# Side-chain replacements in an antibody against a DUF6429 protein

The target is a DUF6429 domain-containing protein, possibly just one domain of it. The site is mostly helical surface, with an adjoining patch of strands.

Target sequence: MNNDLREKVKELTLILLYLTSWEEELLDMKYRRSWKGYDFGILDELADDDLISSGHRSKSVAITDAGINKAKVLLKKYEIEVN

The binder is an antibody Fv with a heavy chain (HC) and a light chain (LC), each numbered sequentially rather than by an antibody scheme.

Starting sequences: VH: QVQLVQSGAEVKKPGSSVKVSCKASGYTYKQNFAHWVRQAPGQGLEWIGWIYVSYGVTEYNEKFKGKATITADESTNTAYMELSSLRSEDTAVYYCARGPDIGTLLYWGQGTLVTVSS VL: DIQMTQSPSTLSASVGDRVTITCRSSQSLLDDLDNSYLEWYQQKPGKAPKLLIYKASNLQSGVPARFSGSGSGTEFTLTISSLQPDDFATYYCFQHLKSPFTFGQGTKVEVK

Co-folded model of the target and the binder:
């Protein structure tokens, strides 16, 4: 997989994480979580980019504010309508 | 420490066009949204649109579609706005602003006065 | 389009006064995570606006603690607990939940 294609896979993975996410409330704060149903190497890169946050041994990730904002831009880039 | 430096004031005739630039200095890795905001003399602020610099994805206020075209050059970290078919009503100070999310206007340029007169 | 209405349009005040500016939106500014997409900006004559408060109540770094924001949904307040000489300016609320993003008409705080 070349670097251009890998970047697209990262973009699409972030989109999928966002689109399949659910809201969770902890300490009166709401945030979005999504299952770790994707390549762990890609998830690690998204975490390194501060787009998701993973707890140790958790089956899910939290999507950061940066991750949510970038996902919304990517939805527009890929012309994916939500609502 | 991010600074936005805009191009200088312009005096234009009706029917012409103008392109305003906004160059970011200091590293803006996390401030990928560039916005344009106008302020007519003695008036309030009006949002024109944004661009996500690395992808070139834009969003416009419907009022400015066909009037404003927002572009960016990631390699020079510069956002641009072109105003076409200028009319006297387009006389305003045009600000650029950058932020880390859709809509937070964290860093502002100094403004560019565009004057349209016959 | 979401209409943003500030009150009052002009406010005369003295140094030391508690100043309250209100902003009302025509639609809720809450997202699905209960964040209110409302900011407050300060602008002095001949200068660019400056961010004071983001997401309704969060104080931007470097902004004096006498500034605070409150409210949620459709009703928001900017408070200056003890007005200082540097605070005479025009204040704008701004929503960015829904395009087109819109400013309030502004509130000028001037010397009494």
């Amino acid at each position: 997989m070349n670097n251009d294609l890998r970047e697209k896979v990262k973009e699409l993975t972030l989109i999928l994480l966002y689109l399949t996410s659910w809201e969770e409330e902890l300490l009166d704060m709401k945030y979005r979580r999504s299952w770790k149903g994707y390549d762990f190497g890609i998830l690690d890169e998204l975490a390194d980019d501060d787009l998701i946050s993973s707890g140790h041994r958790s089956k899910s990730v939290a999507i950061t504010d940066a991750g949510i904002n970038k996902a919304k831009v990517l939805l527009k880039k890929y012309e994916i309508e939500v609502n | 420490q991010v600074q936005l430096v805009q191009s200088g004031a312009e005096v234009k005739k009706p029917g012409s066009s103008v392109k305003v630039s906004c160059k970011a200095s200091g590293y803006t890795y996390k401030q990928n949204f560039a916005h344009w905001v106008r302020q007519a003399p003695g008036q309030g602020l009006e949002w024109i649109g944004w661009i996500y610099v690395s992808y070139g994805v834009t969003e416009y206020n419907e009022k400015f579609k066909g009037k404003a075209t927002i572009t960016a050059d990631e390699s020079t970290n510069t956002a641009y706005m072109e105003l076409s078919s200028l009319r006297s009503e387009d006389t305003a100070v045009y600000y650029c602003a950058r932020g880390p999310d859709i809509g937070t206007l964290l860093y502002w340029g100094q403004g560019t006065l565009v004057t349209v007169s016959s | 389009d979401i209409q943003m209405t500030q009150s009052p349009s002009t406010l005369s005040a003295s140094v030391g006064d508690r100043v309250t500016i209100t902003c009302r939106s025509s639609q809720s500014l809450l997202d699905d995570l209960d964040n209110s997409y409302l900011e407050w900006y300060q602008q002095k004559p001949g200068k660019a606006p400056k961010l004071l408060i983001y997401k309704a109540s969060n104080l931007q770094s470097g902004v004096p603690a006498r500034f605070s924001g409150s409210g949620s949904g459709t009703e928001f307040t900017l408070t200056i607990s003890s007005l200082q000489p540097d605070d005479f300016a025009t204040y704008y609320c701004f929503q960015h939940l829904k395009s087109p993003f819109t400013f309030g008409q502004g509130t000028k705080v001037e010397v009494k």

Nothing here is measured: all structures and effects on binding are a model's predictions. Each variant is compared with the parent, the best design so far, which is initially the starting Fv. Residues without an HC or LC label belong to the target.

## The helical face and its edges

Q: What do HC D101P and LC K55L do together?

A: They give a far poorer predicted binder, and the parent stays. In the parent, HC D101 in CDR-H3 rests against N69, and LC K55 in CDR-L2 forms a salt bridge with D65. Leucine cannot keep that bridge, and proline restricts the backbone. Either could be responsible, and the variant cannot be placed reliably on the target.

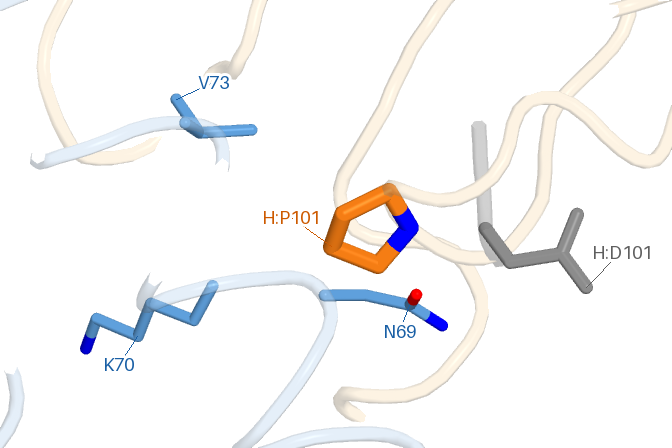
HC D101P near target N69, K70 and V73, with the old side chain gray, the new one orange and target residues blue. These views use one predicted model apiece and draw its polar contacts as dashes; the text counts only contacts that most of the models share.

Q: How do HC K30R and HC T58V compare?

A: Predicted binding is about the same, so neither is kept. In CDR-H1, HC K30 only grazes D50, whereas arginine lies against it, with no evident benefit. In CDR-H2, threonine and the similarly shaped valine both just brush K76.

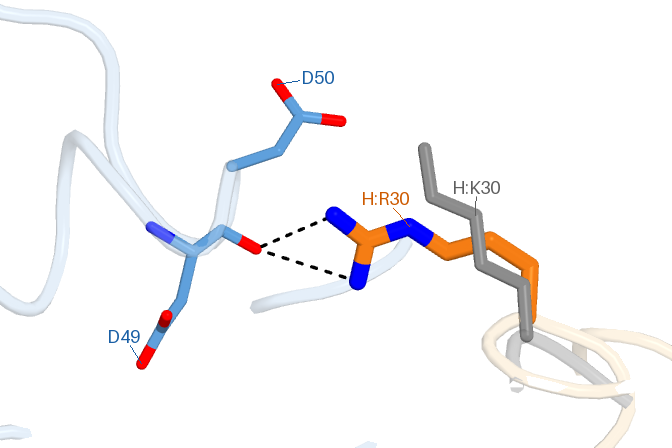
HC K30R beside target D49 and D50.

Q: What follows from HC F33V with HC V57P?

A: The pair is computed to be strongly unfavorable and is dropped. HC F33 in CDR-H1 sits on V73, while HC V57 in CDR-H2 touches V73, K76 and K77. The variant's placement is uncertain. A smaller side chain and a constrained backbone could each disturb the nonpolar cover over V73.

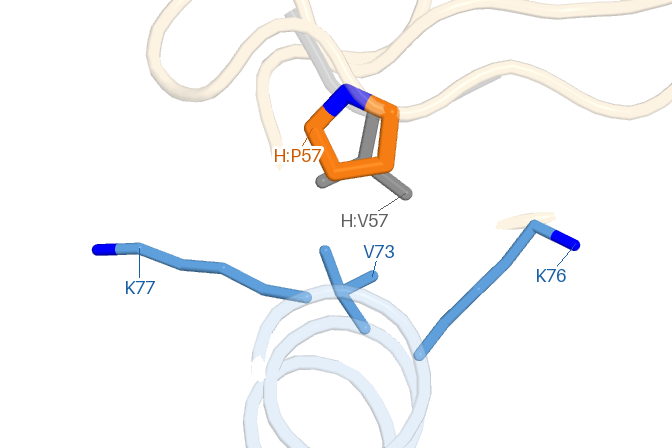
HC V57P, laid onto the parent's pose, with target V73, K76 and K77.

Q: What about HC V57D with HC E59Y?

A: This is a much poorer predicted binder, with no dependable binding geometry. Aspartate might seem suited to K76 and K77, but valine probably meets the hydrocarbon stems of those lysines, along with V73. Tyrosine also removes the salt bridge from HC E59 in CDR-H2 to K76. The two costs cannot be separated.

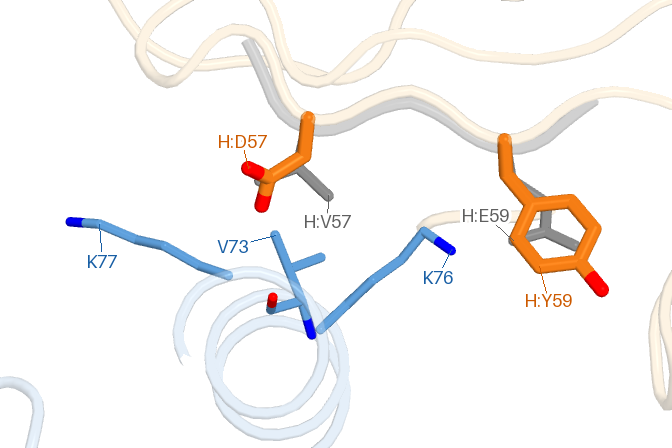
HC V57D and HC E59Y, laid onto the parent's pose, with target V73, K76 and K77.

## CDR-L1 at the strands, CDR-H2 at the helices

Q: What happens with LC L33V alone?

A: It is computed to be very unfavorable. Leucine in CDR-L1 lies across the strand residues K30, Y31 and R32. Valine keeps K30 and picks up E23 but loses Y31 and R32, suggesting that it is too short to span the patch.

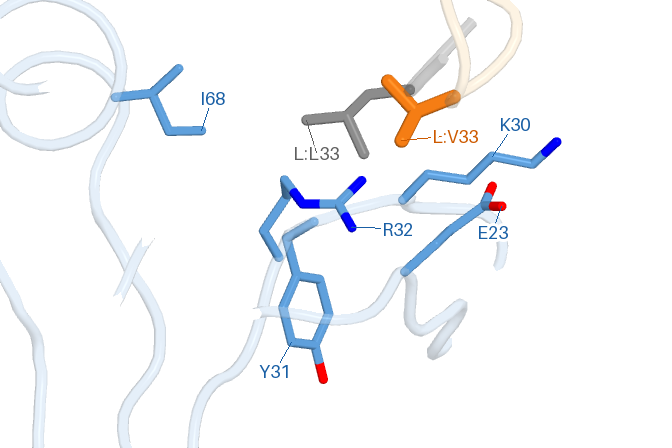
LC L33V among target E23, K30, Y31, R32 and I68.

Q: How does HC Y52V fare?

A: It is a far poorer predicted binder. The tyrosine in CDR-H2 presses against V73, and with valine the model finds no convincing complex. Although nonpolar, valine probably cannot fill the space left by the ring.

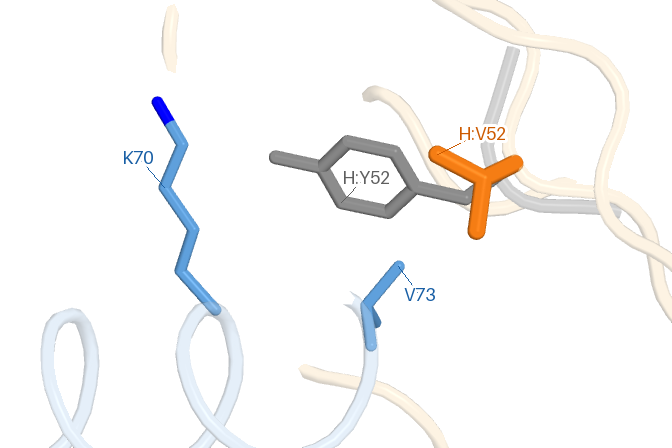
HC Y52V, laid onto the parent's pose, with target K70 and V73.

Q: What is the effect of LC L33M with LC Y37V?

A: The combination is computed to be unfavorable. Methionine retains leucine's contacts with K30, Y31 and R32, consistent with a need for reach. LC Y37, also in CDR-L1, skims K72, and valine there makes no lasting contact. Methionine's flexibility or the missing ring could account for the decline.

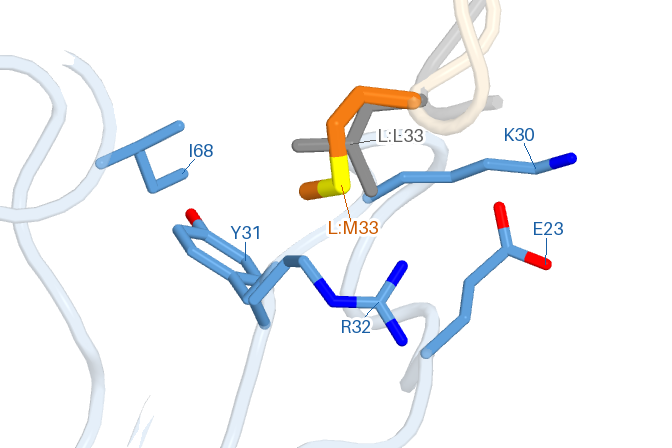
LC L33M among target E23, K30, Y31, R32 and I68.

Q: What do glutamates do in HC V57E and LC D34E?

A: They make a much poorer predicted binder whose position on the target is unresolved. The first puts charge where valine meets V73, K76 and K77. The second lengthens a CDR-L1 side chain that touches K30 and forms a salt bridge with it. Its charge is conserved, but the spacing may not be.

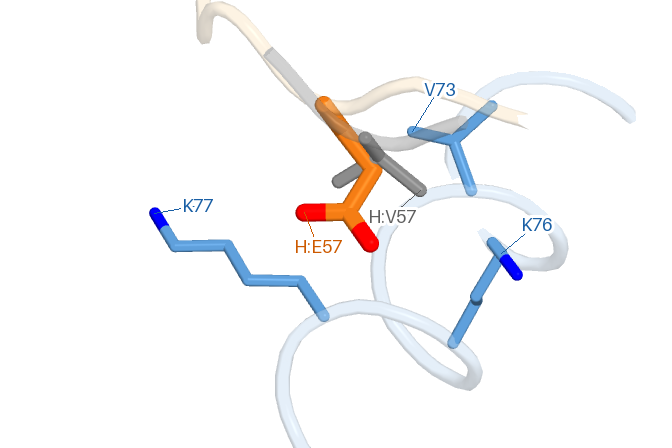
HC V57E near target V73, K76 and K77.

Q: And the neutral, polar pair HC V57N and LC Y37S?

A: This too is computed to be strongly unfavorable, and no trustworthy complex emerges. Asparagine makes the contact with V73 and the lysines polar, while serine removes the ring near K72. Every replacement of HC V57 so far accompanies a large loss, but always alongside a second change, so a preference for valine is only an inference.

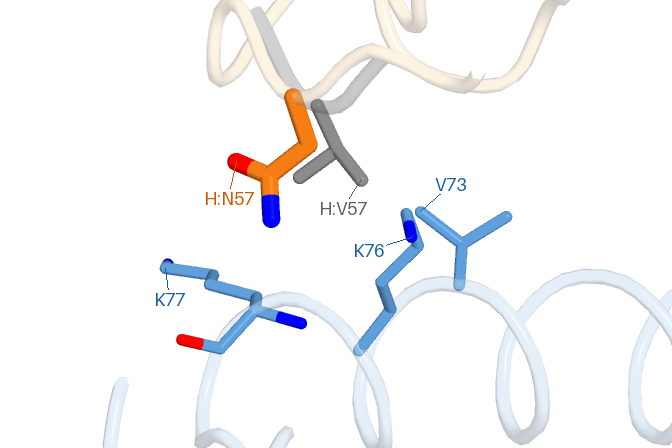
HC V57N, laid onto the parent's pose, with target V73, K76 and K77.

Q: What does the larger ring of HC Y52W do?

A: It yields a far poorer predicted binder, again without a reliable placement, and the starting Fv remains the parent. Tryptophan is aromatic but may crowd the space against V73. Since both valine and tryptophan fare badly alone, this position appears to need tyrosine's size and shape, or perhaps its hydroxyl.

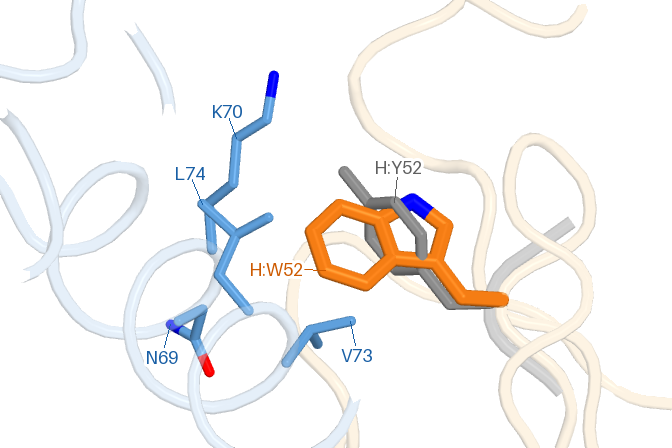
HC Y52W, laid onto the parent's pose, with target K70, V73, N69 and L74.

## CDR-H3 and the surrounding loops

Q: What comes of HC D101F?

A: It is a better predicted binder and becomes the parent. Aspartate touches only N69, while phenylalanine spreads over D65, A66 and N69. CDR-H1 also gains contacts: HC K30 forms a salt bridge with D49 and a hydrogen bond to the D48 backbone, and HC Q31 hydrogen-bonds to the A66 backbone. The gain may come from both the broader packing and this better-seated loop.

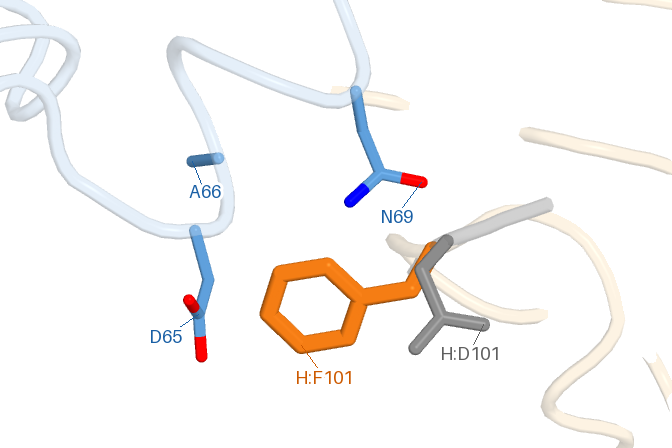
HC D101F beside target D65, A66 and N69.

Q: On this parent, what do HC F33T and LC Y37N do?

A: They are computed to be highly unfavorable, and the model cannot settle on an arrangement. Small polar groups replace the ring on V73 and the ring near K72. Lost packing is a plausible cause, though neither position is tested alone.

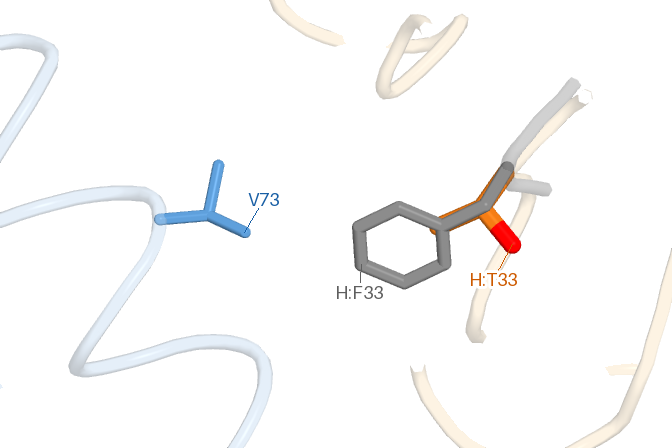
HC F33T next to target V73.

Q: What changes with LC D32T?

A: Predicted binding is essentially unchanged, and aspartate is retained. This CDR-L1 residue forms a salt bridge with R32 but sits near the like charge of E23. Threonine hydrogen-bonds to both and rests against E23. Relief of the repulsion may offset the lost bridge.

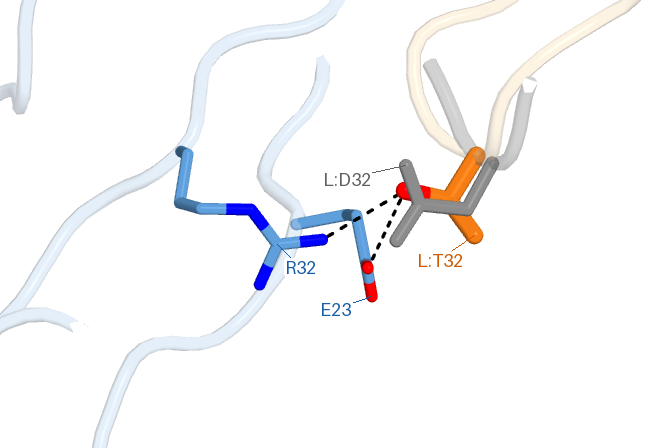
LC D32T with target E23 and R32.

Q: How does HC I102E turn out?

A: It is a much poorer predicted binder. Glutamate keeps this CDR-H3 residue's backbone hydrogen bond to N69 but loses isoleucine's packing there. HC K30 also loses its bond to D48. New contacts with N69, from HC F33 and the HC P100 backbone, do not compensate. The position seems to need nonpolar bulk, even with K72 nearby.

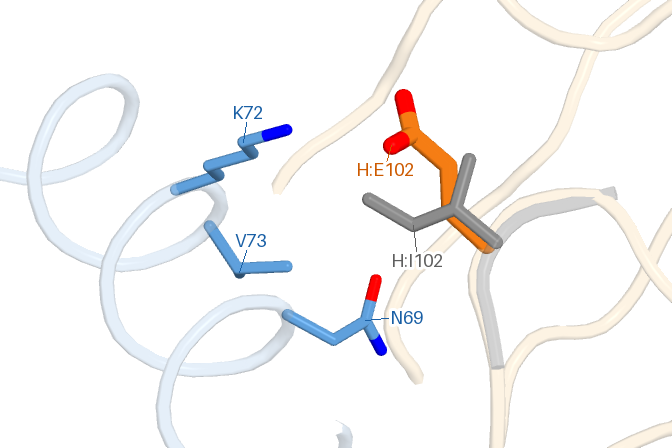
HC I102E near target N69, K72 and V73.

Q: What is the result of HC Y55V?

A: It is computed to be unfavorable. This CDR-H2 tyrosine hydrogen-bonds to E11 and lies against K70, L74 and K77, of which valine reaches only K77. Elsewhere, HC W50 loses contact with K76 and HC K30 gains packing on D49. The missing ring and hydroxyl probably explain the decline.

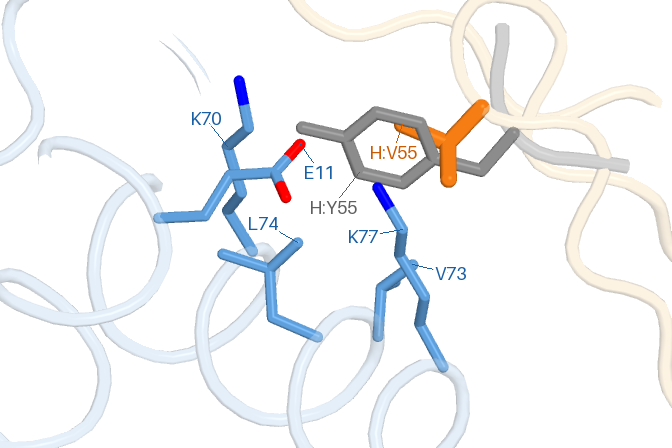
HC Y55V among target E11, K70, V73, L74 and K77.

Q: What about HC Q31N together with HC F101D?

A: This is a better predicted binder, and both replacements are kept. The shorter asparagine preserves the hydrogen bond to the A66 backbone but no longer touches K70. The restored aspartate gives up D65 and A66, keeps its packing on N69 and adds a hydrogen bond to it. HC F33 gains contact with N69, while HC K30 loses its bond to D48. The balance of contacts does not clearly explain the gain, and this comparison cannot divide the credit.

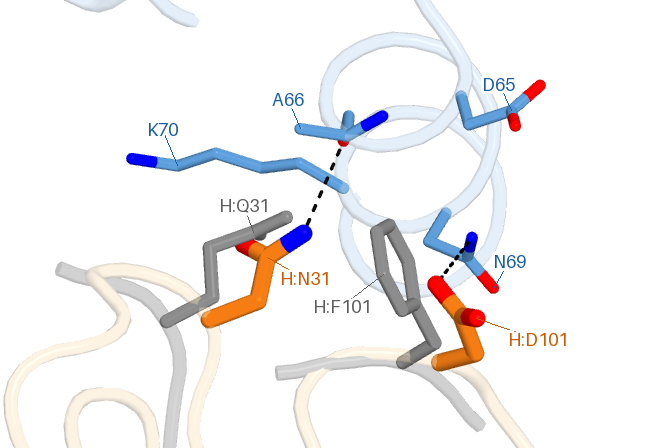
HC Q31N and HC F101D with target D65, A66, N69 and K70.

## The whole interface

That variant is the best design overall.

Final sequences: VH: QVQLVQSGAEVKKPGSSVKVSCKASGYTYKNNFAHWVRQAPGQGLEWIGWIYVSYGVTEYNEKFKGKATITADESTNTAYMELSSLRSEDTAVYYCARGPDIGTLLYWGQGTLVTVSS VL: DIQMTQSPSTLSASVGDRVTITCRSSQSLLDDLDNSYLEWYQQKPGKAPKLLIYKASNLQSGVPARFSGSGSGTEFTLTISSLQPDDFATYYCFQHLKSPFTFGQGTKVEVK

It is a far better predicted binder than the starting Fv, with a confidently modelled interface. Because HC 101 is aspartate again, the only net difference is HC Q31N, which isolates that replacement as the source of the overall gain. Asparagine may suit the distance to A66, seating CDR-H1 so that HC K30 pairs with D49.

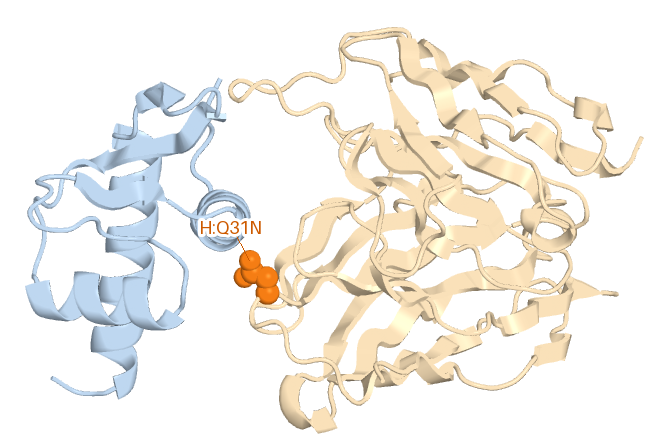
The final complex, with the target pale blue, the binder pale orange and the side chain that differs from the start as orange spheres.

On the helical face, the predictions favor asparagine at HC 31, tyrosines at HC 52 against V73 and HC 55 reaching E11, and nonpolar isoleucine at HC 102. HC 101 accommodates aspartate or phenylalanine against N69. On the strands, they favor leucine's reach at LC 33, while LC 32 accepts aspartate or threonine.

Paired replacements give weaker support for keeping HC F33 and HC V57 over V73, the ring of LC Y37, and the salt bridges from HC E59 to K76, LC D34 to K30 and LC K55 to D65. The predictions argue against shrinking the packing side chains, enlarging HC Y52, or putting an acid at a nonpolar contact simply because a target lysine is close.